Side-chain changes in an antibody Fv against a bacterial nucleotidyltransferase domain-containing protein

The starting design was an antibody Fv set against a helix and neighbouring strand of a bacterial nucleotidyltransferase domain-containing protein. All structures and binding effects described here were computed predictions, not measurements. Numbering is sequential along each chain, not an antibody scheme.

Target: MEDKRKYLPEIVKNIRQTDPYKIILFGSYAGDSFTEESDLDLLVVLDSLGIAKNYDEKMRNKMLVRRKIYNLSKRIPIDLLVYTRGEYDIVLKSENSFCNEIKKTGKLLYEKTDRNENIRGYLAN

Starting design: VH: QVQLVQSGAEVRKPGASVKVSCKASGDTSSYSEVSWVRQAPGQGLEWMGGIFLASGTANYAQAFQGRVTITANESTSTAYMELSSLRSEDTAIYYCARDEAYYDELVYWGAGTLVTVSS VL: DIQMTQSPSTLSASIGDRVTITCRASEGIGSYLAWYQQKPGKAPKLLIYKASNLESGAPSRFSGSGSGTDFTLTISSLQPDDFATYYCQQTFDTVDTFGGGTKLEIK

Predicted structure:
């Protein structure tokens, strides 16, 4: 069974050209519970404090990131989630199952600042 | 520990091509990029290109675009750099170097391969 | 390709001096800059990563600073082992580039 995490260094290098705030691996590859059918699940937090105002803006944000990994995504299944920092902060406060997954097993692959922004209750590691 | 072993010194005439190999040992990761960096006598470091072993995707510095080809064999942890249409100013030591995953900095360096281009 | 301009090209200094070397990128590279030390006949050695983080085993007298386009390598009190050539490298782009180097010589 192929461990698709071997593509992560290249994926991260391409995505960070969008100047994001964070890139987070989640899902089965972050929890080390993947199967042959598992996608690489990535959360990209853009360095924008606002919240997408409408569908067009949210899609534009997603396409900004997707363009950087287009060729790789033809070869390996990547499930891409894109939030602004404002949207990310809301998600972290929600305590839903996704937030709990990010806190429990999420792996920080990239952070724009080297300073530890200690936001209580999320992202171990 | 990762150790990078490069192929031996080469002598070529102008207009020829040369292919240098770089084999990693002790490396448990195919997550890294292998870079090729050259240094002419008395000169600075010049990044030529790099390849991600997992995907085979290569990127090249503009100065070498069209003359350099970088390939890899993931199963043997070996990268190759081929430079064509050689000129005397291509006389240099050619290094391979690798990062550790997510660092992007060149932590591991080969000993270098001297390529001499003379008529 | 992102151009890296390093200065000075040659620097003469005495043991115990505080030494600074600068590197400027042609466009913003965040903190994705590395510093390397190279001695004659040897491969380069990583010294500083992500602009300001000291590589394991490197002497604490070395420090890096800067972000965006302007970066500095500082040696707080020069030692005999520090006479070498220093290179910066941007690692932000998929195409990397090195600065031209700074040769640090004994005065």
């Amino acid at each position: 069974m192929e461990d698709k995490r071997k593509y992560l260094p290249e994926i991260v290098k391409n995505i960070r050209q969008t100047d994001p705030y964070k890139i987070i691996l989640f899902g089965s590859y972050a929890g080390d519970s993947f199967t042959e059918e598992s996608d690489l699940d990535l959360l990209v937090v853009l360095d924008s404090l606002g919240i997408a105002k409408n569908y067009d803006e949210k899609m534009r944000n997603k396409m900004l990131v997707r363009r950087k990994i287009y060729n790789l995504s033809k070869r390996i299944p990547i499930d891409l989630l894109v939030y602004t920092r404002g949207e990310y902060d809301i998600v972290l406060k929600s305590e839903n199952s996704f937030c709990n997954e990010i806190k429990k097993t999420g792996k920080l692959l990239y952070e724009k600042t080297d300073r530890n922004e200690n936001i209580r209750g999320y992202l171990a590691n | 520990q990762v150790q990078l072993v490069q192929s031996g010194a080469e002598v070529r005439k102008p207009g020829a091509s040369v292919k240098v190999s770089c084999k990693a040992s002790g490396d448990t990761s195919s997550y890294s990029e292998v870079s090729w960096v050259r240094q002419a006598p008395g000169q600075g470091l010049e990044w030529m290109g790099g390849i991600f072993l997992a995907s085979g995707t290569a990127n090249y510095a503009q100065a070498f675009q069209g003359r350099v080809t970088i390939t890899a064999n993931e199963s043997t942890s070996t990268a190759y750099m081929e430079l064509s249409s050689l000129r005397s100013e291509d006389t240099a030591i050619y290094y391979c170097a690798r990062d550790e995953a997510y660092y992007d900095e060149l932590v591991y360096w080969g000993a270098g391969t001297l390529v001499t281009v003379s008529s | 390709d992102i151009q890296m301009t390093q200065s000075p090209s040659t620097l003469s200094a005495s043991i115990g001096d505080r030494v600074t070397i600068t590197c400027r990128a042609s466009e913003g590279i965040g903190s994705y800059l590395a510093w390397y030390q190279q001695k004659p006949g040897k491969a380069p050695k990583l010294l500083i990563y992500k602009a300001s983080n000291l590589e394991s085993g490197a002497p604490s007298r070395f420090s890096g600073s800067g972000s965006g386009t302007d970066f500095t390598l500082t040696i707080s009190s020069l030692q005999p082992d520090d006479f070498a050539t220093y290179y910066c490298q941007q690692t932000f782009d998929t195409v990397d580039t090195f600065g031209g180097g700074t040769k640090l010589e004994i005065k």

Heavy-chain Tyr31, Phe52 and Ala54 lay along the target helix, and heavy-chain Tyr102 rested on target Leu8, Pro9, Val12 and Leu109. Heavy-chain Glu33 and light-chain Asp96 formed salt bridges with target Lys13, as heavy-chain Asp104 did with target Arg16.

In the first round, heavy-chain D104S in CDR-H3 improved predicted binding. The salt bridge to target Arg16 became a hydrogen bond, and neighbouring heavy-chain Tyr103 gained a hydrogen bond to the backbone of target Glu111. A small neutral residue may have let the loop settle better. This became the working design.

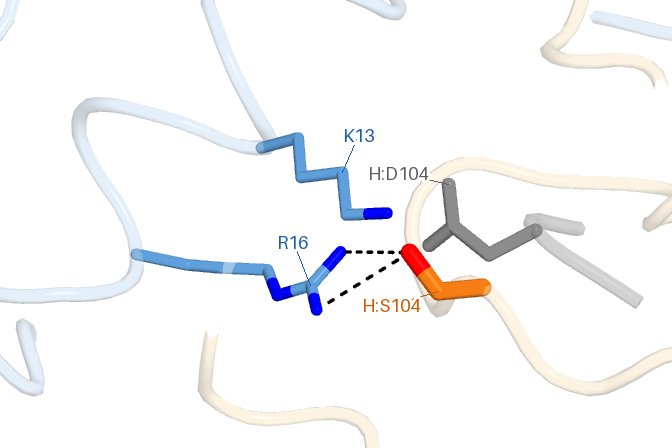
Heavy-chain D104S near target Lys13 and Arg16, with the old side chain gray, the new one orange and target residues blue. Each close-up shows one of several predicted models, with close polar atoms joined by dashes; the discussion ignores those that don't recur across predictions.

Light-chain Y49D, in the framework, left predicted binding essentially unchanged. The tyrosine had leaned on target Arg120, whereas aspartate found no lasting partner, so that contact seemed dispensable. The change was not kept.

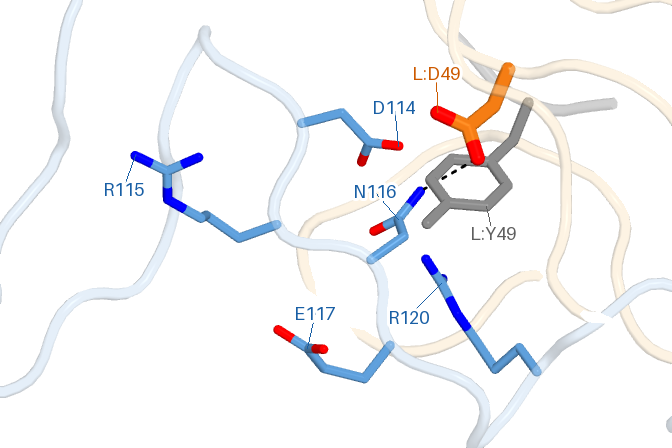
Light-chain Y49D near target Asp114, Arg115 and Arg120.

With light-chain Y49F, predicted binding was about the same. Phenylalanine preserved the contact with target Arg120, suggesting that the hydroxyl added little. Tyrosine stayed.

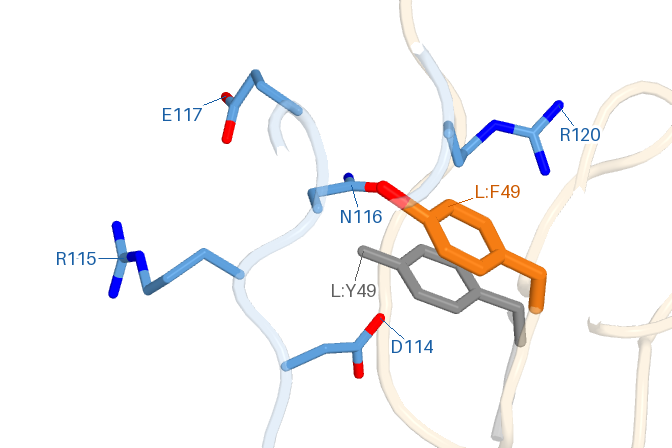
Light-chain Y49F near target Arg115, Glu117 and Arg120.

Heavy-chain Y102F + light-chain F92Y was predicted to bind more tightly. Heavy-chain Phe102 kept the contacts with target Leu8, Pro9, Val12, Leu109 and Leu123 and added Ile119, a greasy patch plausibly suited to a ring without a hydroxyl. In CDR-L3, light-chain Tyr92 still lay against target Gln17 and gained a backbone hydrogen bond to it. Neither change could be credited separately, and both entered the working design.

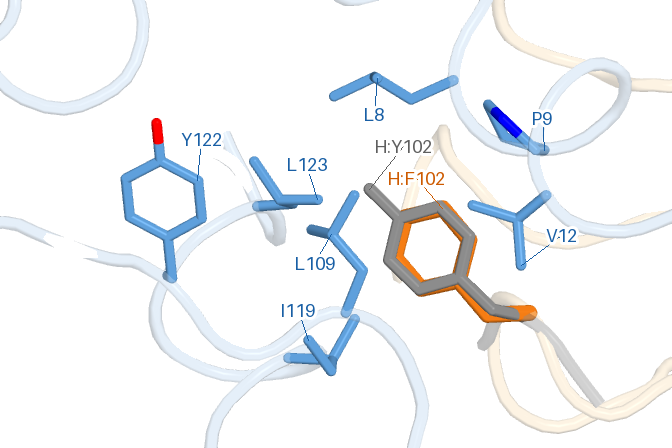
Heavy-chain Y102F among target Leu8, Pro9, Val12, Leu109 and Ile119.

Heavy-chain A54T + Y103E sharply reduced predicted binding. In CDR-H2, the threonine added target Tyr7 to the existing contact with Lys6. In CDR-H3, the glutamate lost the tyrosine's packing against target Tyr110 and its hydrogen bonds to Arg16, Glu111 and Asp114. Those losses were the likelier cause, though this pair could not establish it. Both were dropped.

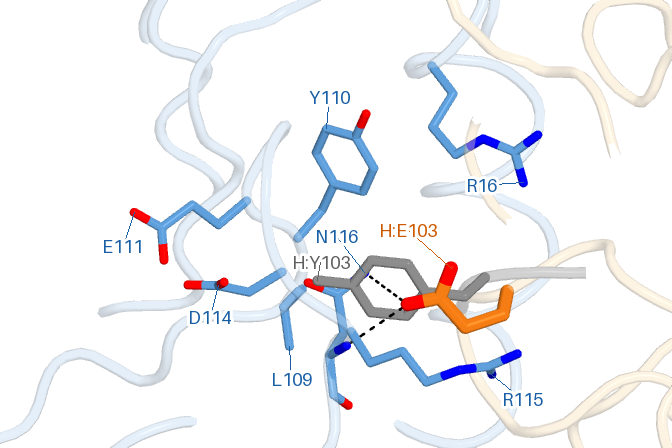
Heavy-chain Y103E near target Arg16, Tyr110, Glu111 and Asp114.

The heavy-chain F52I + S55W variant was predicted to bind far more weakly and could not be placed reliably on the target. In CDR-H2, the phenylalanine had covered target Pro9, Glu10 and Lys13, while the serine had fitted against Lys6 and Tyr7 and hydrogen-bonded to Glu10. Removing the ring or crowding the serine's site could each have been responsible. The pair was discarded.

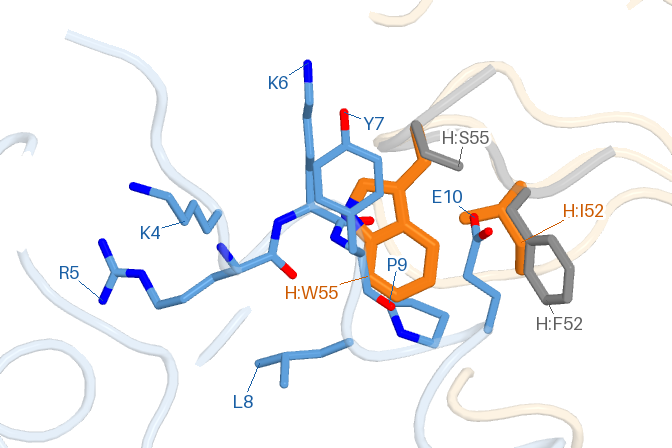
Heavy-chain F52I + S55W laid onto the earlier design's pose, near target Lys6, Tyr7, Pro9 and Glu10.

Predicted binding was reduced by heavy-chain S29R + light-chain Y32S. The arginine in CDR-H1 reached target Ala124, where serine had only grazed nearby residues. In CDR-L1, the tyrosine had packed against target Arg16 and hydrogen-bonded to its backbone and to Tyr110, but its replacement merely brushed Tyr110. Loss of the ring was a plausible, unisolated cause, and neither change was retained.

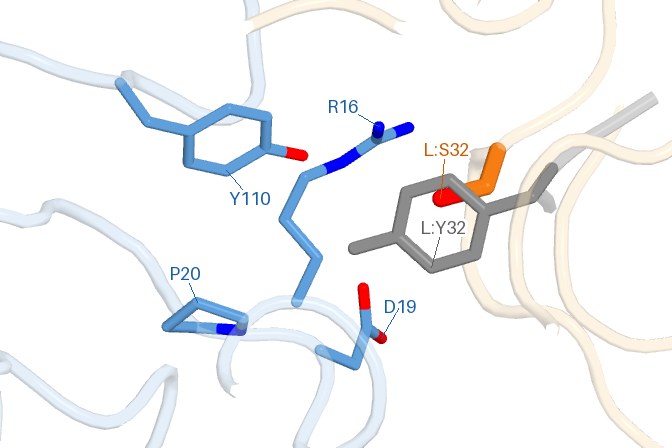
Light-chain Y32S near target Arg16, Asp19 and Tyr110.

Heavy-chain Y103E on its own greatly reduced predicted binding. The glutamate only skimmed target Arg16, giving up the tyrosine's contacts with the strand and following loop. This change was therefore sufficient for a large loss without heavy-chain A54T. Despite the nearby arginines, an acid may have been unwelcome close to target Glu111 and Asp114. It was set aside.

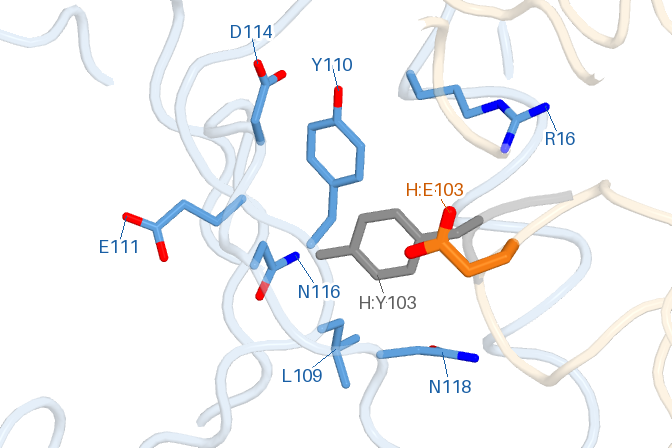
Heavy-chain Y103E near target Arg16, Tyr110, Glu111 and Asp114.

Heavy-chain Y103K + light-chain T94N made little difference to predicted binding, although the pose shifted. The lysine lost the tyrosine's contacts and lay against target Arg120 despite their like charges. In CDR-L3, the asparagine turned a glancing contact with target Asn14 into a hydrogen bond. Either that compensated, or glutamate's charge had mattered more than the missing ring. The working design stood.

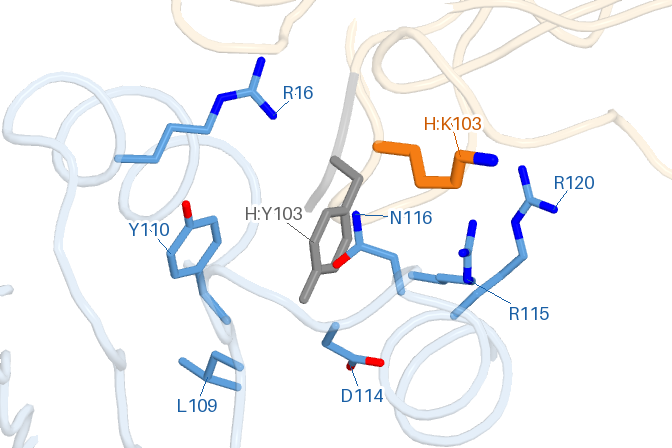
Heavy-chain Y103K near target Tyr110, Asp114 and Arg120.

Heavy-chain Y103E + Y108H was predicted to bind more weakly. The pose moved, leaving the glutamate only loosely near target Asn116, Ile119 and Arg120. At the end of CDR-H3, histidine lost the tyrosine's faint contact with target Arg120. These contacts did not explain why the loss was milder than with glutamate alone. Neither change was kept.

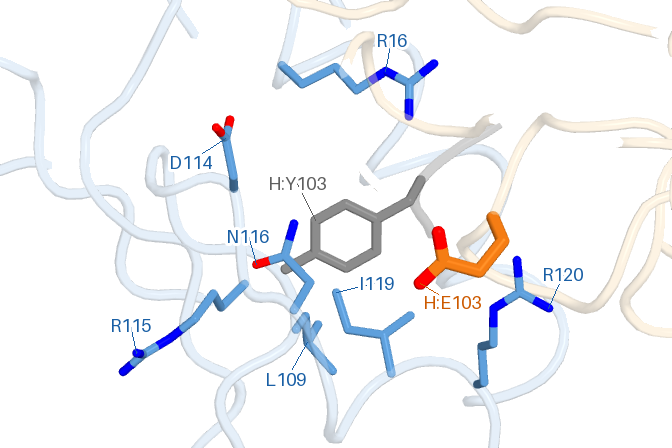
Heavy-chain Y103E near target Asn116, Ile119 and Arg120.

For heavy-chain T28S + light-chain E55Q, predicted binding was much reduced. Heavy-chain position 28 in CDR-H1 had no stable target contact either way. In CDR-L2, glutamine removed the glutamate's salt bridge with target Arg115. That lost charge pair was the more visible explanation, but an indirect effect of the serine remained possible. Both were rejected.

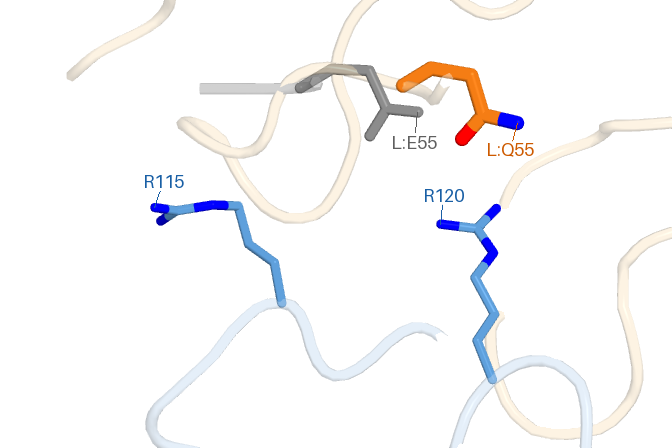
Light-chain E55Q near target Arg115 and Arg120.

Heavy-chain E100R + light-chain T94D improved predicted binding. In CDR-H3, the glutamate had touched target Arg115 and formed a salt bridge with Arg120, whereas arginine only grazed Glu117 and Asn118. The aspartate, like the threonine before it, sat loosely by target Lys13 and Asn14. Nearby, heavy-chain Tyr103 gained packing against target Arg120, and light-chain Asp93 a backbone hydrogen bond to target Lys13. Longer-range charge attraction may have helped, but the direct contacts did not explain the gain. Both changes joined the working design.

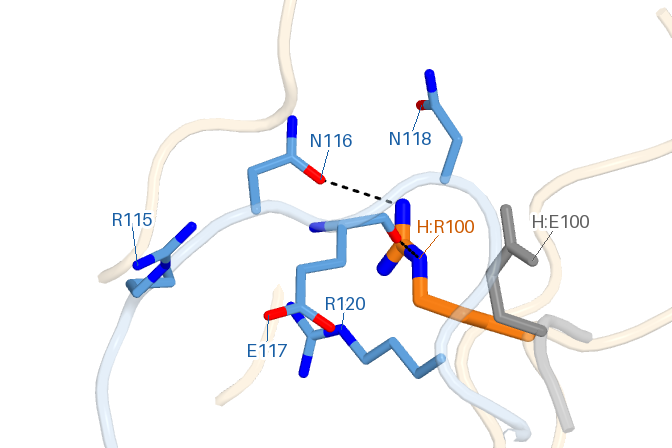
Heavy-chain E100R near target Arg115, Glu117, Asn118 and Arg120.

A large reduction in predicted binding followed heavy-chain F102I + light-chain Y49R. The pose shifted, and isoleucine kept target Pro9 and Val12 and picked up Ile119 but lost Leu8, Leu109 and Gly121. The arginine, like the tyrosine it replaced, made only glancing contacts around target Arg115. A branched side chain may have covered the hydrophobic patch less well than a ring, though the added charge could also have hurt. The pair was dropped.

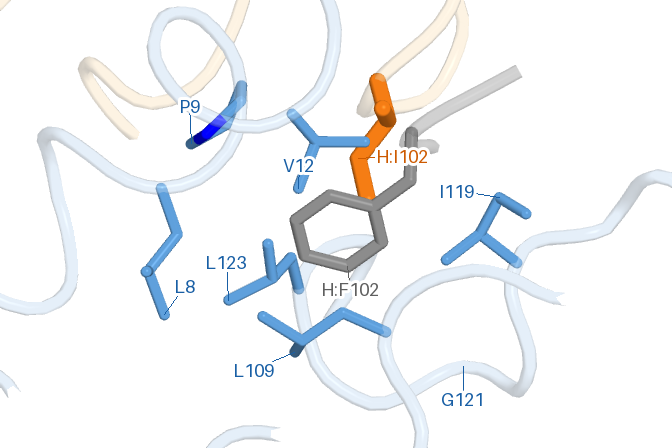
Heavy-chain F102I among target Leu8, Pro9, Val12 and Leu109.

Light-chain Y32F + Y92F left predicted binding about level. Light-chain Phe32 lost the tyrosine's hydrogen bonds but packed against target Arg16 and Tyr110, and light-chain Phe92 preserved the contacts with target Gln17. Neither hydroxyl appeared essential, hinting that heavy-chain Y102F had driven the earlier paired gain. Both tyrosines stayed.

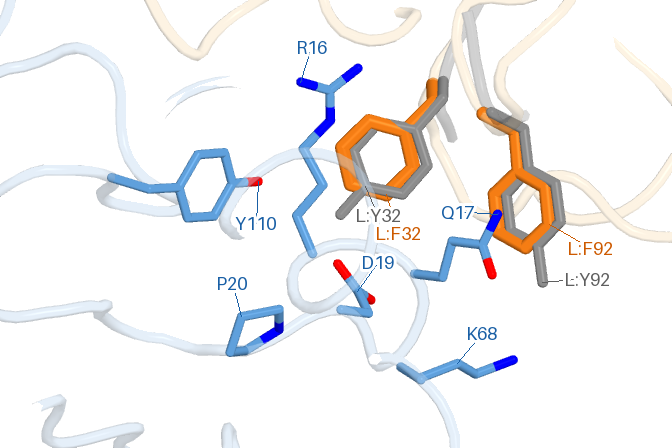
Light-chain Y32F + Y92F near target Arg16, Gln17 and Tyr110.

Heavy-chain R100Q + F102E was predicted to bind much more weakly. In a shifted pose, the glutamine exchanged the arginine's faint contacts for a hydrogen bond to target Arg120. The glutamate left target Leu8, Pro9, Val12 and Leu109 for Ile119 and Leu123. A charge probably suited this nonpolar patch poorly, although its effect was not isolated. Neither change was carried forward.

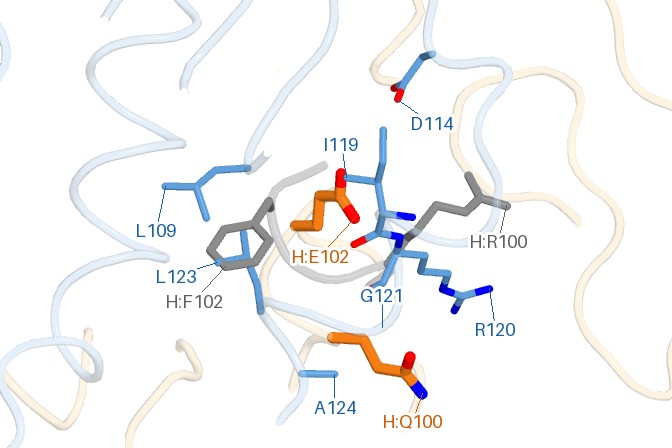
Heavy-chain R100Q + F102E near target Leu109, Ile119, Arg120 and Leu123.

Predicted binding barely moved with heavy-chain Y103Q. Glutamine kept the backbone hydrogen bond to target Arg16 and touched Asn116, while giving up Tyr110, Glu111 and Arg120. In this design the ring was dispensable, supporting the inference that glutamate had been penalized for its charge. The working design kept tyrosine.

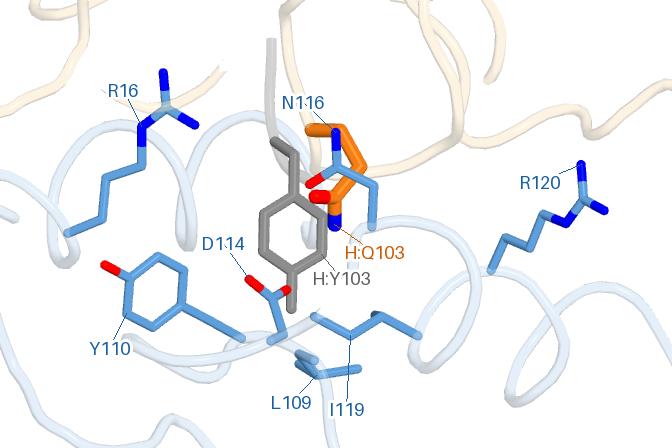
Heavy-chain Y103Q near target Arg16, Tyr110 and Asn116.

Heavy-chain Y103Q + light-chain Y32F also left predicted binding essentially unchanged. The glutamine again contacted target Arg16 and Asn116, and the phenylalanine lay against Arg16 and Tyr110 without the tyrosine's hydrogen bonds. The two changes were tolerated together but were not adopted.

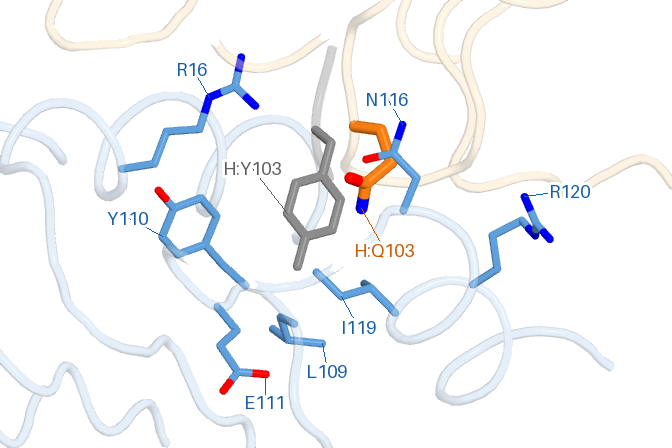
Heavy-chain Y103Q near target Arg16, Glu111 and Asn116.

The best design overall carried heavy-chain E100R + Y102F + D104S and light-chain F92Y + T94D. It was predicted to bind far more tightly than the start, with a confidently modelled interface.

Final design: VH: QVQLVQSGAEVRKPGASVKVSCKASGDTSSYSEVSWVRQAPGQGLEWMGGIFLASGTANYAQAFQGRVTITANESTSTAYMELSSLRSEDTAIYYCARDRAFYSELVYWGAGTLVTVSS VL: DIQMTQSPSTLSASIGDRVTITCRASEGIGSYLAWYQQKPGKAPKLLIYKASNLESGAPSRFSGSGSGTDFTLTISSLQPDDFATYYCQQTYDDVDTFGGGTKLEIK

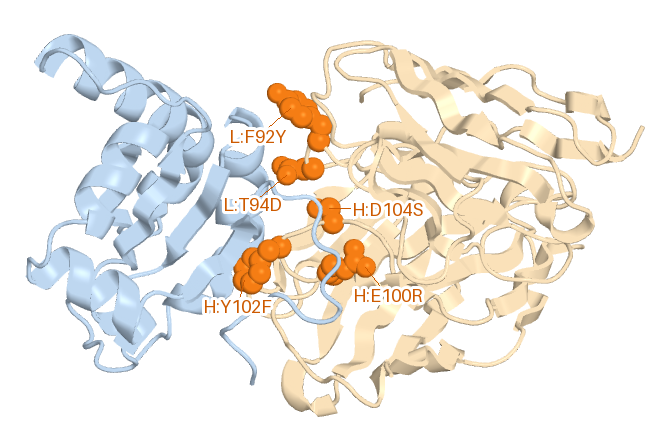
The whole final complex, with the target pale blue, the binder pale orange and side chains that differ from the start shown as orange spheres.

For this target, the predictions favored an aromatic ring at heavy-chain 102 over target Leu8, Pro9, Val12 and Leu109. Around target Arg16 they favored serine over aspartate at heavy-chain 104 and a ring, with or without a hydroxyl, at light-chain 32. Either ring served at light-chain 92 beside target Gln17. Heavy-chain 103 accepted tyrosine, glutamine or, alongside another change, lysine, while light-chain 49 tolerated tyrosine, phenylalanine or aspartate. Heavy-chain Arg100 and light-chain Asp94 were favored as a pair. Heavy-chain Glu33 and light-chain Asp96 still met target Lys13, and heavy-chain Ser55 and Thr57 hydrogen-bonded to target Glu10, though none was tested alone.

The clearest thing to avoid was glutamate at heavy-chain 103. On evidence from paired changes only, the predictions also argued against losing the rings at heavy-chain 52, heavy-chain 102 and light-chain 32, adding bulk at heavy-chain 55, and neutralizing light-chain Glu55.